# Reading an antibody interface on a LytTR-type domain, one edit at a time

Two neighbouring arginines in a helix give this target site its character: they offer positive charge to any binder that comes near. The target is the HTH LytTR-type domain-containing protein from Sporanaerobium hydrogeniformans. LytTR domains are best known as DNA-binding modules of bacterial regulators. The binder is an antibody Fv, a heavy-chain and a light-chain variable domain.

Target sequence: MTTKNKQLQVAVSRILYADYQDRCVCIHLKDCTVPVSGSFATLCGLLGPYPQFQPCFKGVLVNLKEVRELGGDSLVLKNGERLPVSRRLQRQVQQQRLSLAEGSLRGEWL
Starting design: VH: DVQLQESGPSLVKPSQTLSLTCSVTGDSIRSDEWSWIRKFPGNRLEYMGFVLSREFTFYNPSLKSRISITRDTSKNQYYLDLNSVTTEDTATYYCANVDDYYWGQGTLVTVSA VL: DIVLTQSPATLSVTPGNSVSLSCRASQSVSNELHWYQQKSHESPRLLIKYATTLQSGIPSRFSGSGSGTDFTLSINSVETEDFGMYFCQQDYSQLPTFGGGTKLEIK

Backbone model:
């Protein structure tokens, strides 16, 4: 609840997803993409206190609050962008998304 | 019991395109990652890329300008095309689903004049 | 790219002795590190997944340990059927990578 934590929470709400491909660790915001220094593991650790961030694919960490639809092997973000979802992670992603949404959407989202 | 089988030429000339097919039986390729991996002489393994669906492919950056991985779900096959090959592309090529740990037998492709 | 460095490159052992093979990652891969065996003229065979989990059908003399950047494959009481190449592989990033391998050979 410090001022540093509030600034991080505001920046966090702008994050759609983070990924690691083409030797780039990148944060994808609603309006731009920002490359970051450091490892993907460090970024995932920094975002760990925020339950909306969930691995969905190798090298991909998604903000579940920004997911519009969750399918079997992909998801659609509220901005229309599509991300892959691995079979291994699909159940965890689904369970965490339902937890965040209080379960009211469980019958409509598949 | 999922089985993967590579097929294609064993000899390709420099500057040509190397084209391989992976035939999958025992599971559908509509979901999951379907990969190509190669082993060079000297036992070095290189992950080449995968296809998950029409919209999602990944290519190793070292190959990105030369590689294409596609699939045909009606035939339950996926494909590798590697353009502009050189002798450095001589390797054993494997199709694989690494998330479920299935590998084909591998096929040796030699690039030689 | 996440570089996996395996050591030693070659390990000579008398059957019945125990060995440990090292894999070091250039950055943390959490527990997303897997071990494969490849004998001559065969496809890679998964031994250990997620650093420590023994794959079904693999003898219990194989075990894995480590997390983050430092990983070890251990073989208790090496048998003659165990010699060949051993590779670590990570899939924490979208580009999976392999170590350079350790050749296990009979002394």
């Amino acid at each position: 609840m410090t001022t540093k934590n509030k600034q991080l929470q505001v920046a966090v709400s702008r994050i759609l997803y983070a990924d690691y491909q083409d030797r780039c660790v990148c944060i994808h915001l609603k309006d731009c993409t920002v490359p970051v220094s450091g490892s993907f593991a460090t970024l995932c650790g920094l975002l760990g206190p925020y339950p909306q961030f969930q691995p969905c694919f190798k090298g991909v960490l998604v903000n579940l609050k920004e997911v519009r639809e969750l399918g079997g092997d992909s998801l659609v973000l509220k901005n229309g962008e599509r991300l892959p979802v691995s079979r291994r992670l699909q159940r965890q992603v689904q369970q965490q998304r339902l937890s965040l949404a209080e379960g009211s959407l469980r019958g409509e989202w598949l | 019991d999922v089985q993967l089988q590579e097929s294609g030429p064993s000899l390709v000339k420099p500057s040509q395109t190397l084209s391989l097919t992976c035939s999958v039986t025992g599971d559908s390729i509509r979901s999951d990652e379907w990969s190509w991996i190669r082993k060079f002489p000297g036992n070095r393994l290189e992950y080449m890329g995968f296809v998950l669906s029409r919209e999602f492919t990944f290519y190793n950056p070292s190959l990105k300008s030369r590689i294409s991985i596609t699939r045909d779900t009606s035939k339950n096959q996926y494909y590798l095309d590697l353009n502009s090959v050189t002798t450095e592309d001589t390797a054993t090529y494997y199709c694989a689903n690494v998330d479920d740990y299935y590998w084909g037998q591998g096929t040796l492709v030699t690039v030689s004049a | 790219d996440i570089v996996l460095t395996q050591s030693p490159a070659t390990l000579s052992v008398t059957p019945g002795n125990s060995v440990s093979l090292s894999c070091r990652a250039s950055q943390s891969v959490s527990n997303e590190l897997h071990w494969y065996q490849q004998k001559s003229h065969e496809s890679p065979r998964l031994l250990i997944k997620y650093a420590t989990t023994l794959q079904s059908g693999i003898p219990s003399r194989f075990s894995g340990s480590g997390s983050g950047t430092d990983f070890t494959l251990s073989i208790n009481s090496v048998e003659t059927e165990d010699f060949g190449m051993y590779f670590c592989q990570q899939d924490y990033s979208q580009l999976p990578t392999f170590g350079g391998g350790t050749k296990l050979e009979i002394k």

Residues are counted sequentially along each chain, not by an antibody numbering scheme.

The arginines are target R87 and R88. Nearby sit more positive residues (R23, K58, R82), one acidic residue (D73), and a greasy patch formed by Y20, F40 and F57. In the starting model, heavy-chain D32 and D100 form salt bridges with R87, heavy-chain E33 with K58, heavy-chain E55 with R82, and light-chain E32 with R88. Heavy-chain F50 and F56 and light-chain Y92 supply aromatic contacts.

Every structure here is modelled, and every verdict on binding comes from computed interface scores, not from experiments. Each mutant starts from the best design so far. Try guessing its fate once the edit is named.

## 1. Light-chain Y50R

Light-chain Y50, in CDR-L2, lies against target R88 and hydrogen-bonds to it. The edit replaces this aromatic ring with a positive charge. The mutant is a better predicted binder and becomes the best design so far. The new R50 still lies along R88, though the two like charges are close. Elsewhere, light-chain Q27 gains contact with Y20. Like charges should repel, so the contacts do not explain this gain.

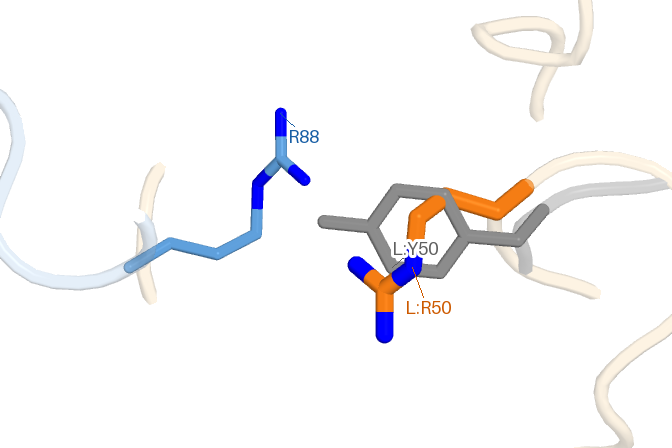
Light-chain Y50R beside target R88, with the old side chain in gray, the new one in orange and the target in blue. Each close-up shows one of several predicted models, with close polar atoms joined by dashes; a bond that most other predictions lack is treated as absent in the text.

## 2. Light-chain Y92F

Light-chain Y92, in CDR-L3, rests its ring on target F40 and A41, while its backbone hydrogen-bonds to the backbone of G59. The edit removes only the hydroxyl. The calculation sees essentially no change, so Y92 stays. F92 keeps all of those contacts, although light-chain Q27 loses its touch on Y20. Probably the ring matters here and the hydroxyl adds little.

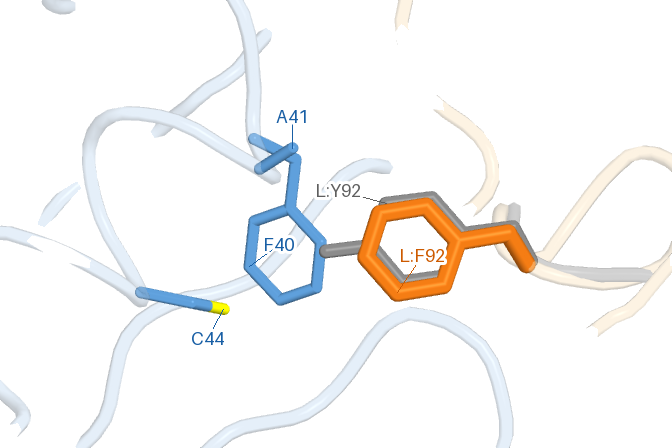
Light-chain Y92F with target residues F40, A41 and C44.

## 3. Heavy-chain D100G

Heavy-chain D100, in CDR-H3, forms a salt bridge with target R87. Glycine takes away the whole side chain. This edit is disfavored by the calculation, and D100 is kept. G100 has no steady contact with the target. Heavy-chain S31 (through its backbone) and E33 (through its side chain) now hydrogen-bond to R87, and heavy-chain F58 meets F57, but E33 gives up its salt bridge with K58 and its contact with F57. The likely cost is the lost negative charge facing R87.

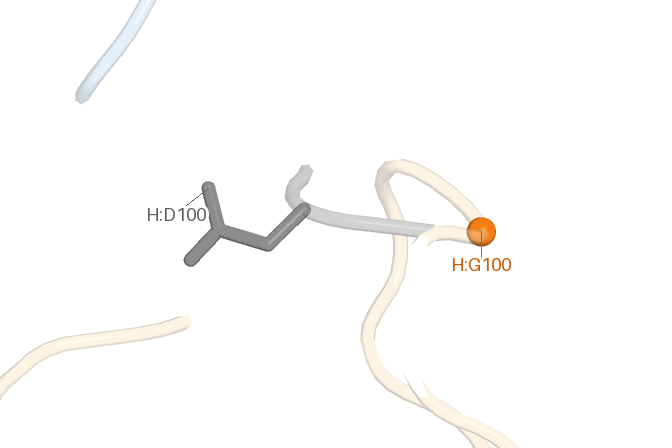
Heavy-chain D100G, with the old binder laid onto the new pose and no target residue close enough to be drawn.

## 4. Heavy-chain E33Q

Heavy-chain E33, in CDR-H1, lies against target F57 and forms a salt bridge with K58. Glutamine is nearly the same size but carries no charge. The mutant is expected to reduce affinity greatly, so E33 remains. The model no longer settles on a trustworthy placement, which leaves no new contacts to read. A plausible reason is that a neutral side chain cannot form a salt bridge with a lysine.

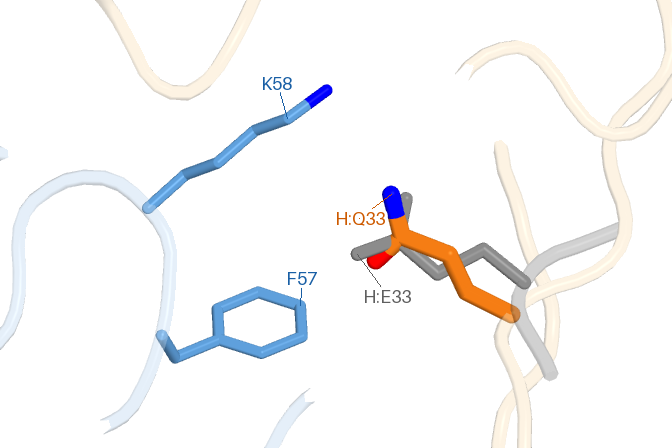
Heavy-chain E33Q with target residues F57 and K58.

## 5. Light-chain S93V

Light-chain S93, in CDR-L3, sits against target Y20. Valine is larger and nonpolar. The mutant is expected to enhance affinity and becomes the best design so far, now carrying light-chain R50 and V93. V93 reaches Y20, F40 and G59, and light-chain Q27 gains contact with S39. In exchange, heavy-chain F50 leaves K58, heavy-chain L52 leaves P84, and light-chain I2 leaves Y20. The benefit probably comes from added nonpolar contact with the greasy patch.

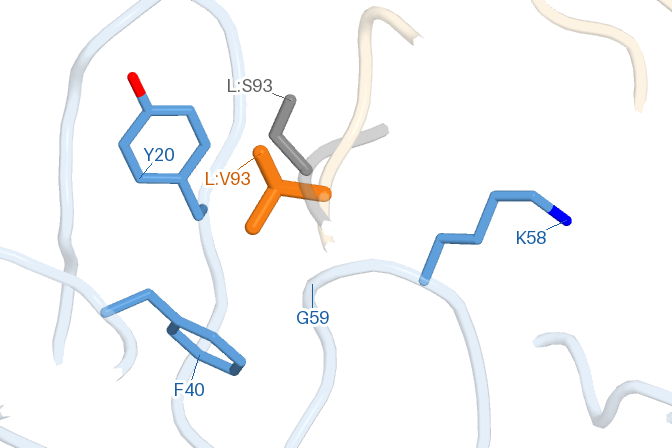
Light-chain S93V with target residues Y20, F40, K58 and G59.

## 6. Heavy-chain D27W with light-chain Q27F

Two edits arrive together, both introducing aromatic rings. Heavy-chain D27, in CDR-H1, has no steady target contact; light-chain Q27, in CDR-L1, lies against target S39. The pair makes a poorer predicted binder, and neither edit is carried forward. W27 still finds no steady partner, F27 still lies on S39, and light-chain P96 loses its contact with K58. The added bulk seems to buy no new contact, but the blame cannot be divided between the two.

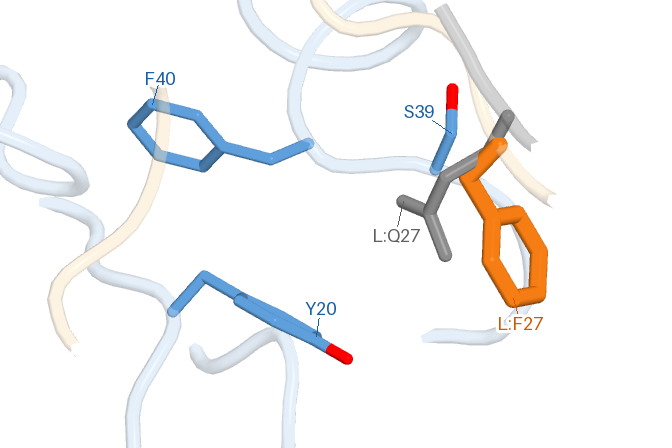
Light-chain Q27F with target residues Y20, S39 and F40.

## 7. Heavy-chain R30S with light-chain P96L

Heavy-chain R30, in CDR-H1, only grazes target D73, and light-chain P96, in CDR-L3, rests on K58. The edits shorten the first and put a more flexible nonpolar side chain at the second. The calculation rates the mutant level with the best design so far, which is left unchanged. S30 still grazes D73 and L96 still rests on K58. Heavy-chain D27 gains a salt bridge with R87, heavy-chain L52 meets P84 and light-chain Q94 meets F57, while light-chain R50 leaves R88 and V93 leaves F40 and G59. These gains and losses may roughly cancel.

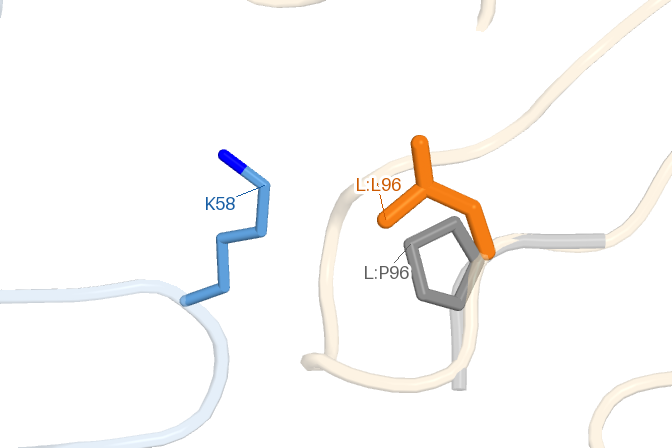
Light-chain P96L with target residue K58.

## 8. Heavy-chain L52K with light-chain P96D

Heavy-chain L52, in CDR-H2, makes only slight contact with target F57, D73 and P84; light-chain P96 rests on K58. Both edits bring in charge, positive at 52 and negative at 96. The pair is favored by the calculation, and both edits join the best design so far. K52 forms a salt bridge with D73, hydrogen-bonds to the backbone of V85, and lies against F57, D73 and P84. D96 forms a salt bridge with K58, while heavy-chain E33 loses its own. Each new charge meets its opposite, a likely reason for the gain, though this mutant cannot say which edit matters more.

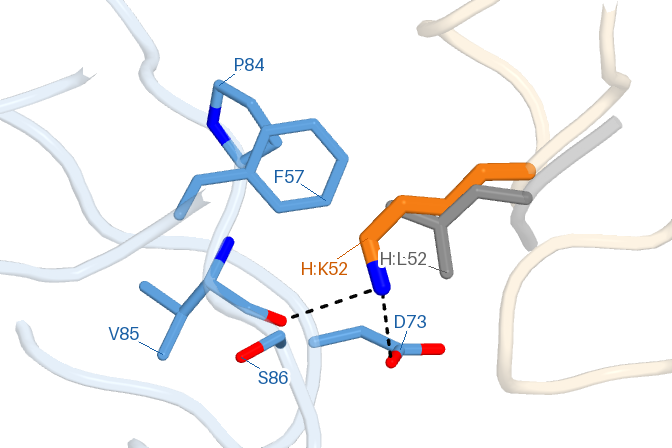
Heavy-chain L52K with target residues F57, D73, P84, V85 and S86.

## 9. Light-chain Y92F

The edit from mutant 2 returns in a changed setting. Light-chain Y92 still rests on target F40 and A41, with its backbone bonded to that of G59. Once more the prediction holds steady, and Y92 stays. F92 repeats the same contacts, and heavy-chain D32 gains a backbone hydrogen bond to D73. The ring again appears to be enough.

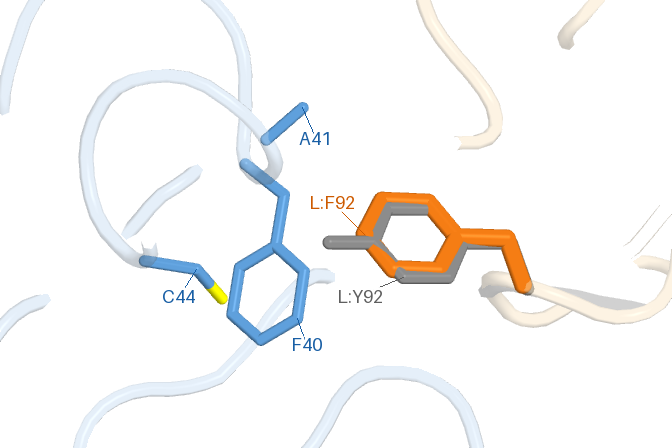
Light-chain Y92F in the later design, with target residues F40, A41 and C44.

## 10. Light-chain D91N

Light-chain D91, in CDR-L3, lies at the edge of contact with target K58. Asparagine keeps the size and drops the charge. The mutant is predicted to bind about as well as before, and D91 is retained. N91 grazes K58 and R88, heavy-chain D99 picks up a salt bridge with K58, and light-chain R50 is no longer crowded against R88. A residue with so little contact probably has little to lose.

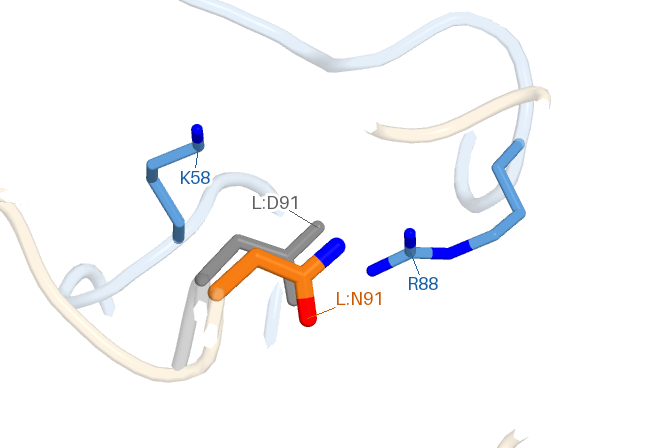
Light-chain D91N with target residues K58 and R88.

## 11. Heavy-chain F50R with heavy-chain D100L

Heavy-chain F50, in CDR-H2, lies against target F57 and K58, and heavy-chain D100 holds its salt bridge with R87. The edits turn an aromatic residue positive and an acidic one greasy. Together they are expected to reduce affinity, and both are dropped. R50 still touches F57 but puts a like charge near K58; L100 touches R87 without pairing with its charge. Heavy-chain D32 gains a backbone hydrogen bond to D73, and light-chain V93 leaves G59. Poorer charge matching is the likely cause, with the two shares unknown.

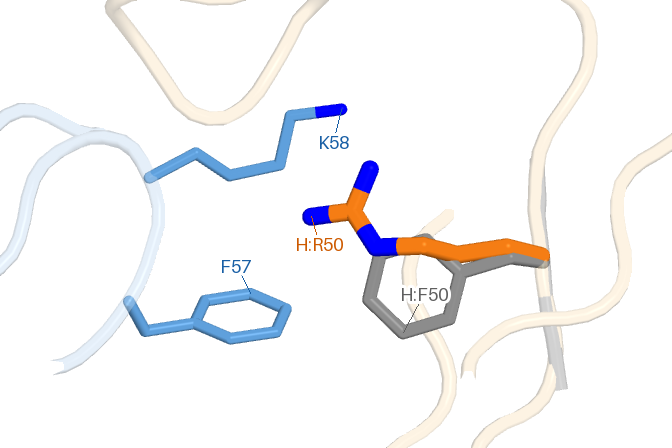
Heavy-chain F50R with target residues F57 and K58.

## 12. Heavy-chain K52G

Heavy-chain K52 now forms a salt bridge with target D73, hydrogen-bonds to the backbone of V85, and touches F57 and P84. Glycine removes the side chain and leaves D96 in place. The result is a poorer predicted binder, so K52 stays. G52 has no steady contact. Heavy-chain R54 moves against R82, a like charge, and heavy-chain E55 loses its salt bridge there. The loss of lysine's charge and reach probably accounts for the drop.

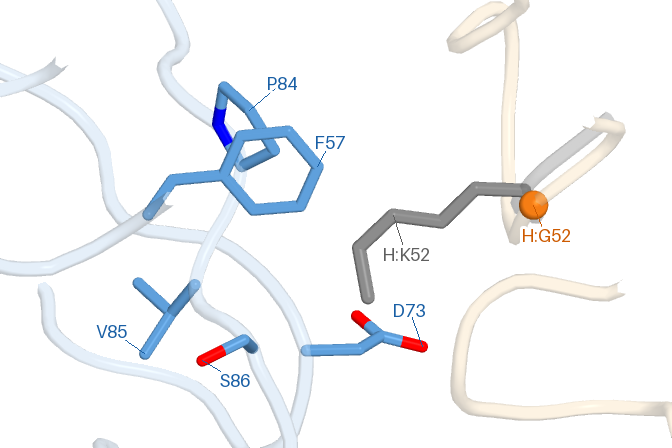
Heavy-chain K52G with target residues F57, D73, P84, V85 and S86.

## 13. Heavy-chain R54S

Heavy-chain R54, in CDR-H2, has no steady target contact. Serine is smaller and uncharged. The calculation is indifferent, and R54 is kept. The backbone of S54 hydrogen-bonds to target D73 and R82, and heavy-chain E33 regains its salt bridge with K58. Against that, E33 leaves F57, and the salt bridges from heavy-chain D32 to R87 and E55 to R82 disappear. The trade looks roughly even.

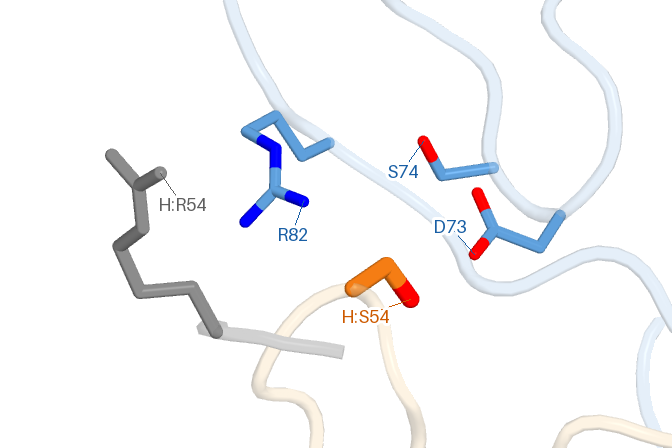
Heavy-chain R54S, with the old binder laid onto the new pose, and target residues D73, S74 and R82.

## 14. Heavy-chain F56Y

Heavy-chain F56, in CDR-H2, spreads over target S74, R82, L83 and P84. The edit adds a hydroxyl to the ring. Predicted affinity stays about where it was, and F56 remains. Y56 is listed against P84 alone. Heavy-chain S53 hydrogen-bonds to D73 and R54 moves against R82, while heavy-chain E55 loses its salt bridge with R82 and D32 loses packing on R87. The contacts do not fully explain why so much change costs so little.

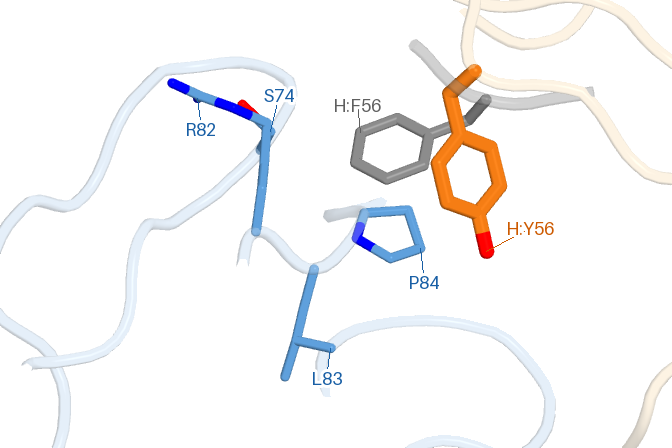
Heavy-chain F56Y with target residues S74, R82, L83 and P84.

## 15. Heavy-chain S31R

Heavy-chain S31, in CDR-H1, just reaches target D73. Arginine is much longer and positive. The mutant is neither favored nor disfavored by the calculation, and S31 stays. R31 ends up near R87, a like charge. That gives no obvious reason for a gain, and the contacts do not show why it carries no penalty.

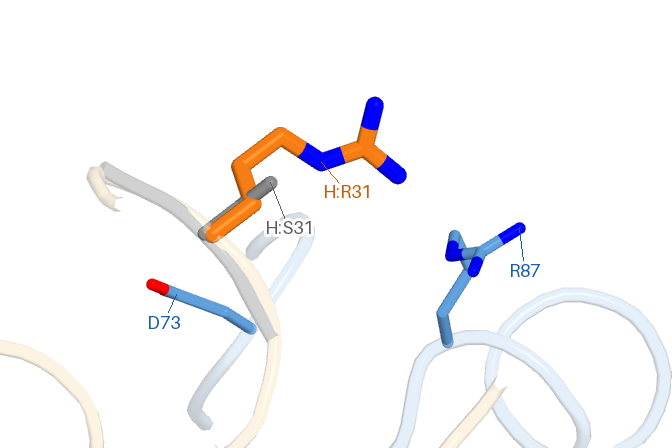
Heavy-chain S31R with target residues D73 and R87.

## 16. Heavy-chain K52A with light-chain D96P

Heavy-chain K52 holds target D73 and the backbone of V85, and light-chain D96 holds K58. The edits remove both charges at once. This mutant is strongly disfavored by the calculation, and neither edit is kept. A52 and P96 have no steady target contact, and light-chain Q94 leaves K58. Heavy-chain R54 forms a salt bridge with D73 and S53 hydrogen-bonds to it, apparently without making up the loss. Losing two charge pairs is the likely reason, though the shares cannot be separated.

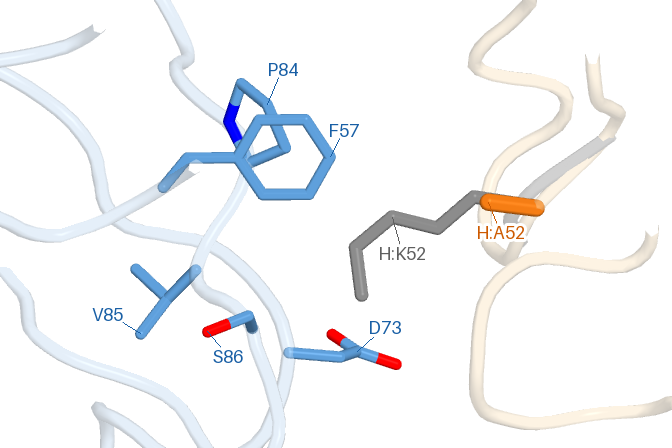
Heavy-chain K52A with target residues F57, D73, P84, V85 and S86.

## The final design

The best design overall is the one from mutant 8, with heavy-chain L52K and light-chain Y50R, S93V and P96D. It is a far better predicted binder than the starting design, and its modelled interface is confident.

Final design: VH: DVQLQESGPSLVKPSQTLSLTCSVTGDSIRSDEWSWIRKFPGNRLEYMGFVKSREFTFYNPSLKSRISITRDTSKNQYYLDLNSVTTEDTATYYCANVDDYYWGQGTLVTVSA VL: DIVLTQSPATLSVTPGNSVSLSCRASQSVSNELHWYQQKSHESPRLLIKRATTLQSGIPSRFSGSGSGTDFTLSINSVETEDFGMYFCQQDYVQLDTFGGGTKLEIK

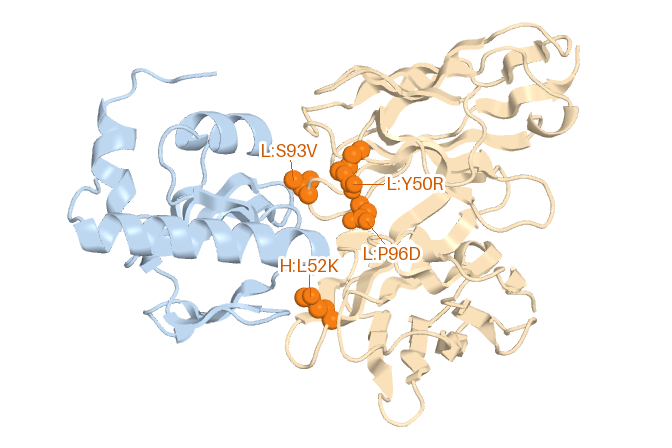
The whole final complex, with the target in pale blue, the binder in pale orange and the side chains that differ from the start as orange spheres.

## What this target wants from a binder

The predictions favor a binder that answers the site's charges with opposite ones. Facing R87, heavy-chain position 100 favors an acid: glycine alone is poorer, and leucine is poorer alongside F50R. Heavy-chain E33 also appears to need its charge, though only glutamine was tried. Heavy-chain D32 and E55 and light-chain D1 and E32 form salt bridges in the final model, but they were never edited, so their value is inferred.

At heavy-chain position 52, the predictions favor a long, positive side chain that can reach D73. Glycine alone is poorer, and alanine is far poorer when D96 is lost too. An acid at light-chain position 96 suits K58, but it was never tested apart from other edits.

The greasy patch favors nonpolar and aromatic groups. Valine beats serine at light-chain position 93, and an aromatic ring serves at light-chain position 92 and heavy-chain position 56, with or without a hydroxyl. Arginine at light-chain position 50 is favored over tyrosine for reasons the contacts leave open.

What the predictions advise against is removing charges that are already paired. More tentatively, they also caution against a positive residue at heavy-chain position 50, near K58, and against aromatic bulk at position 27 of both chains, since those edits were judged only in combination. Heavy-chain positions 31 and 54 and light-chain position 91 tolerate the single changes tried, so they look like poor places to seek large gains.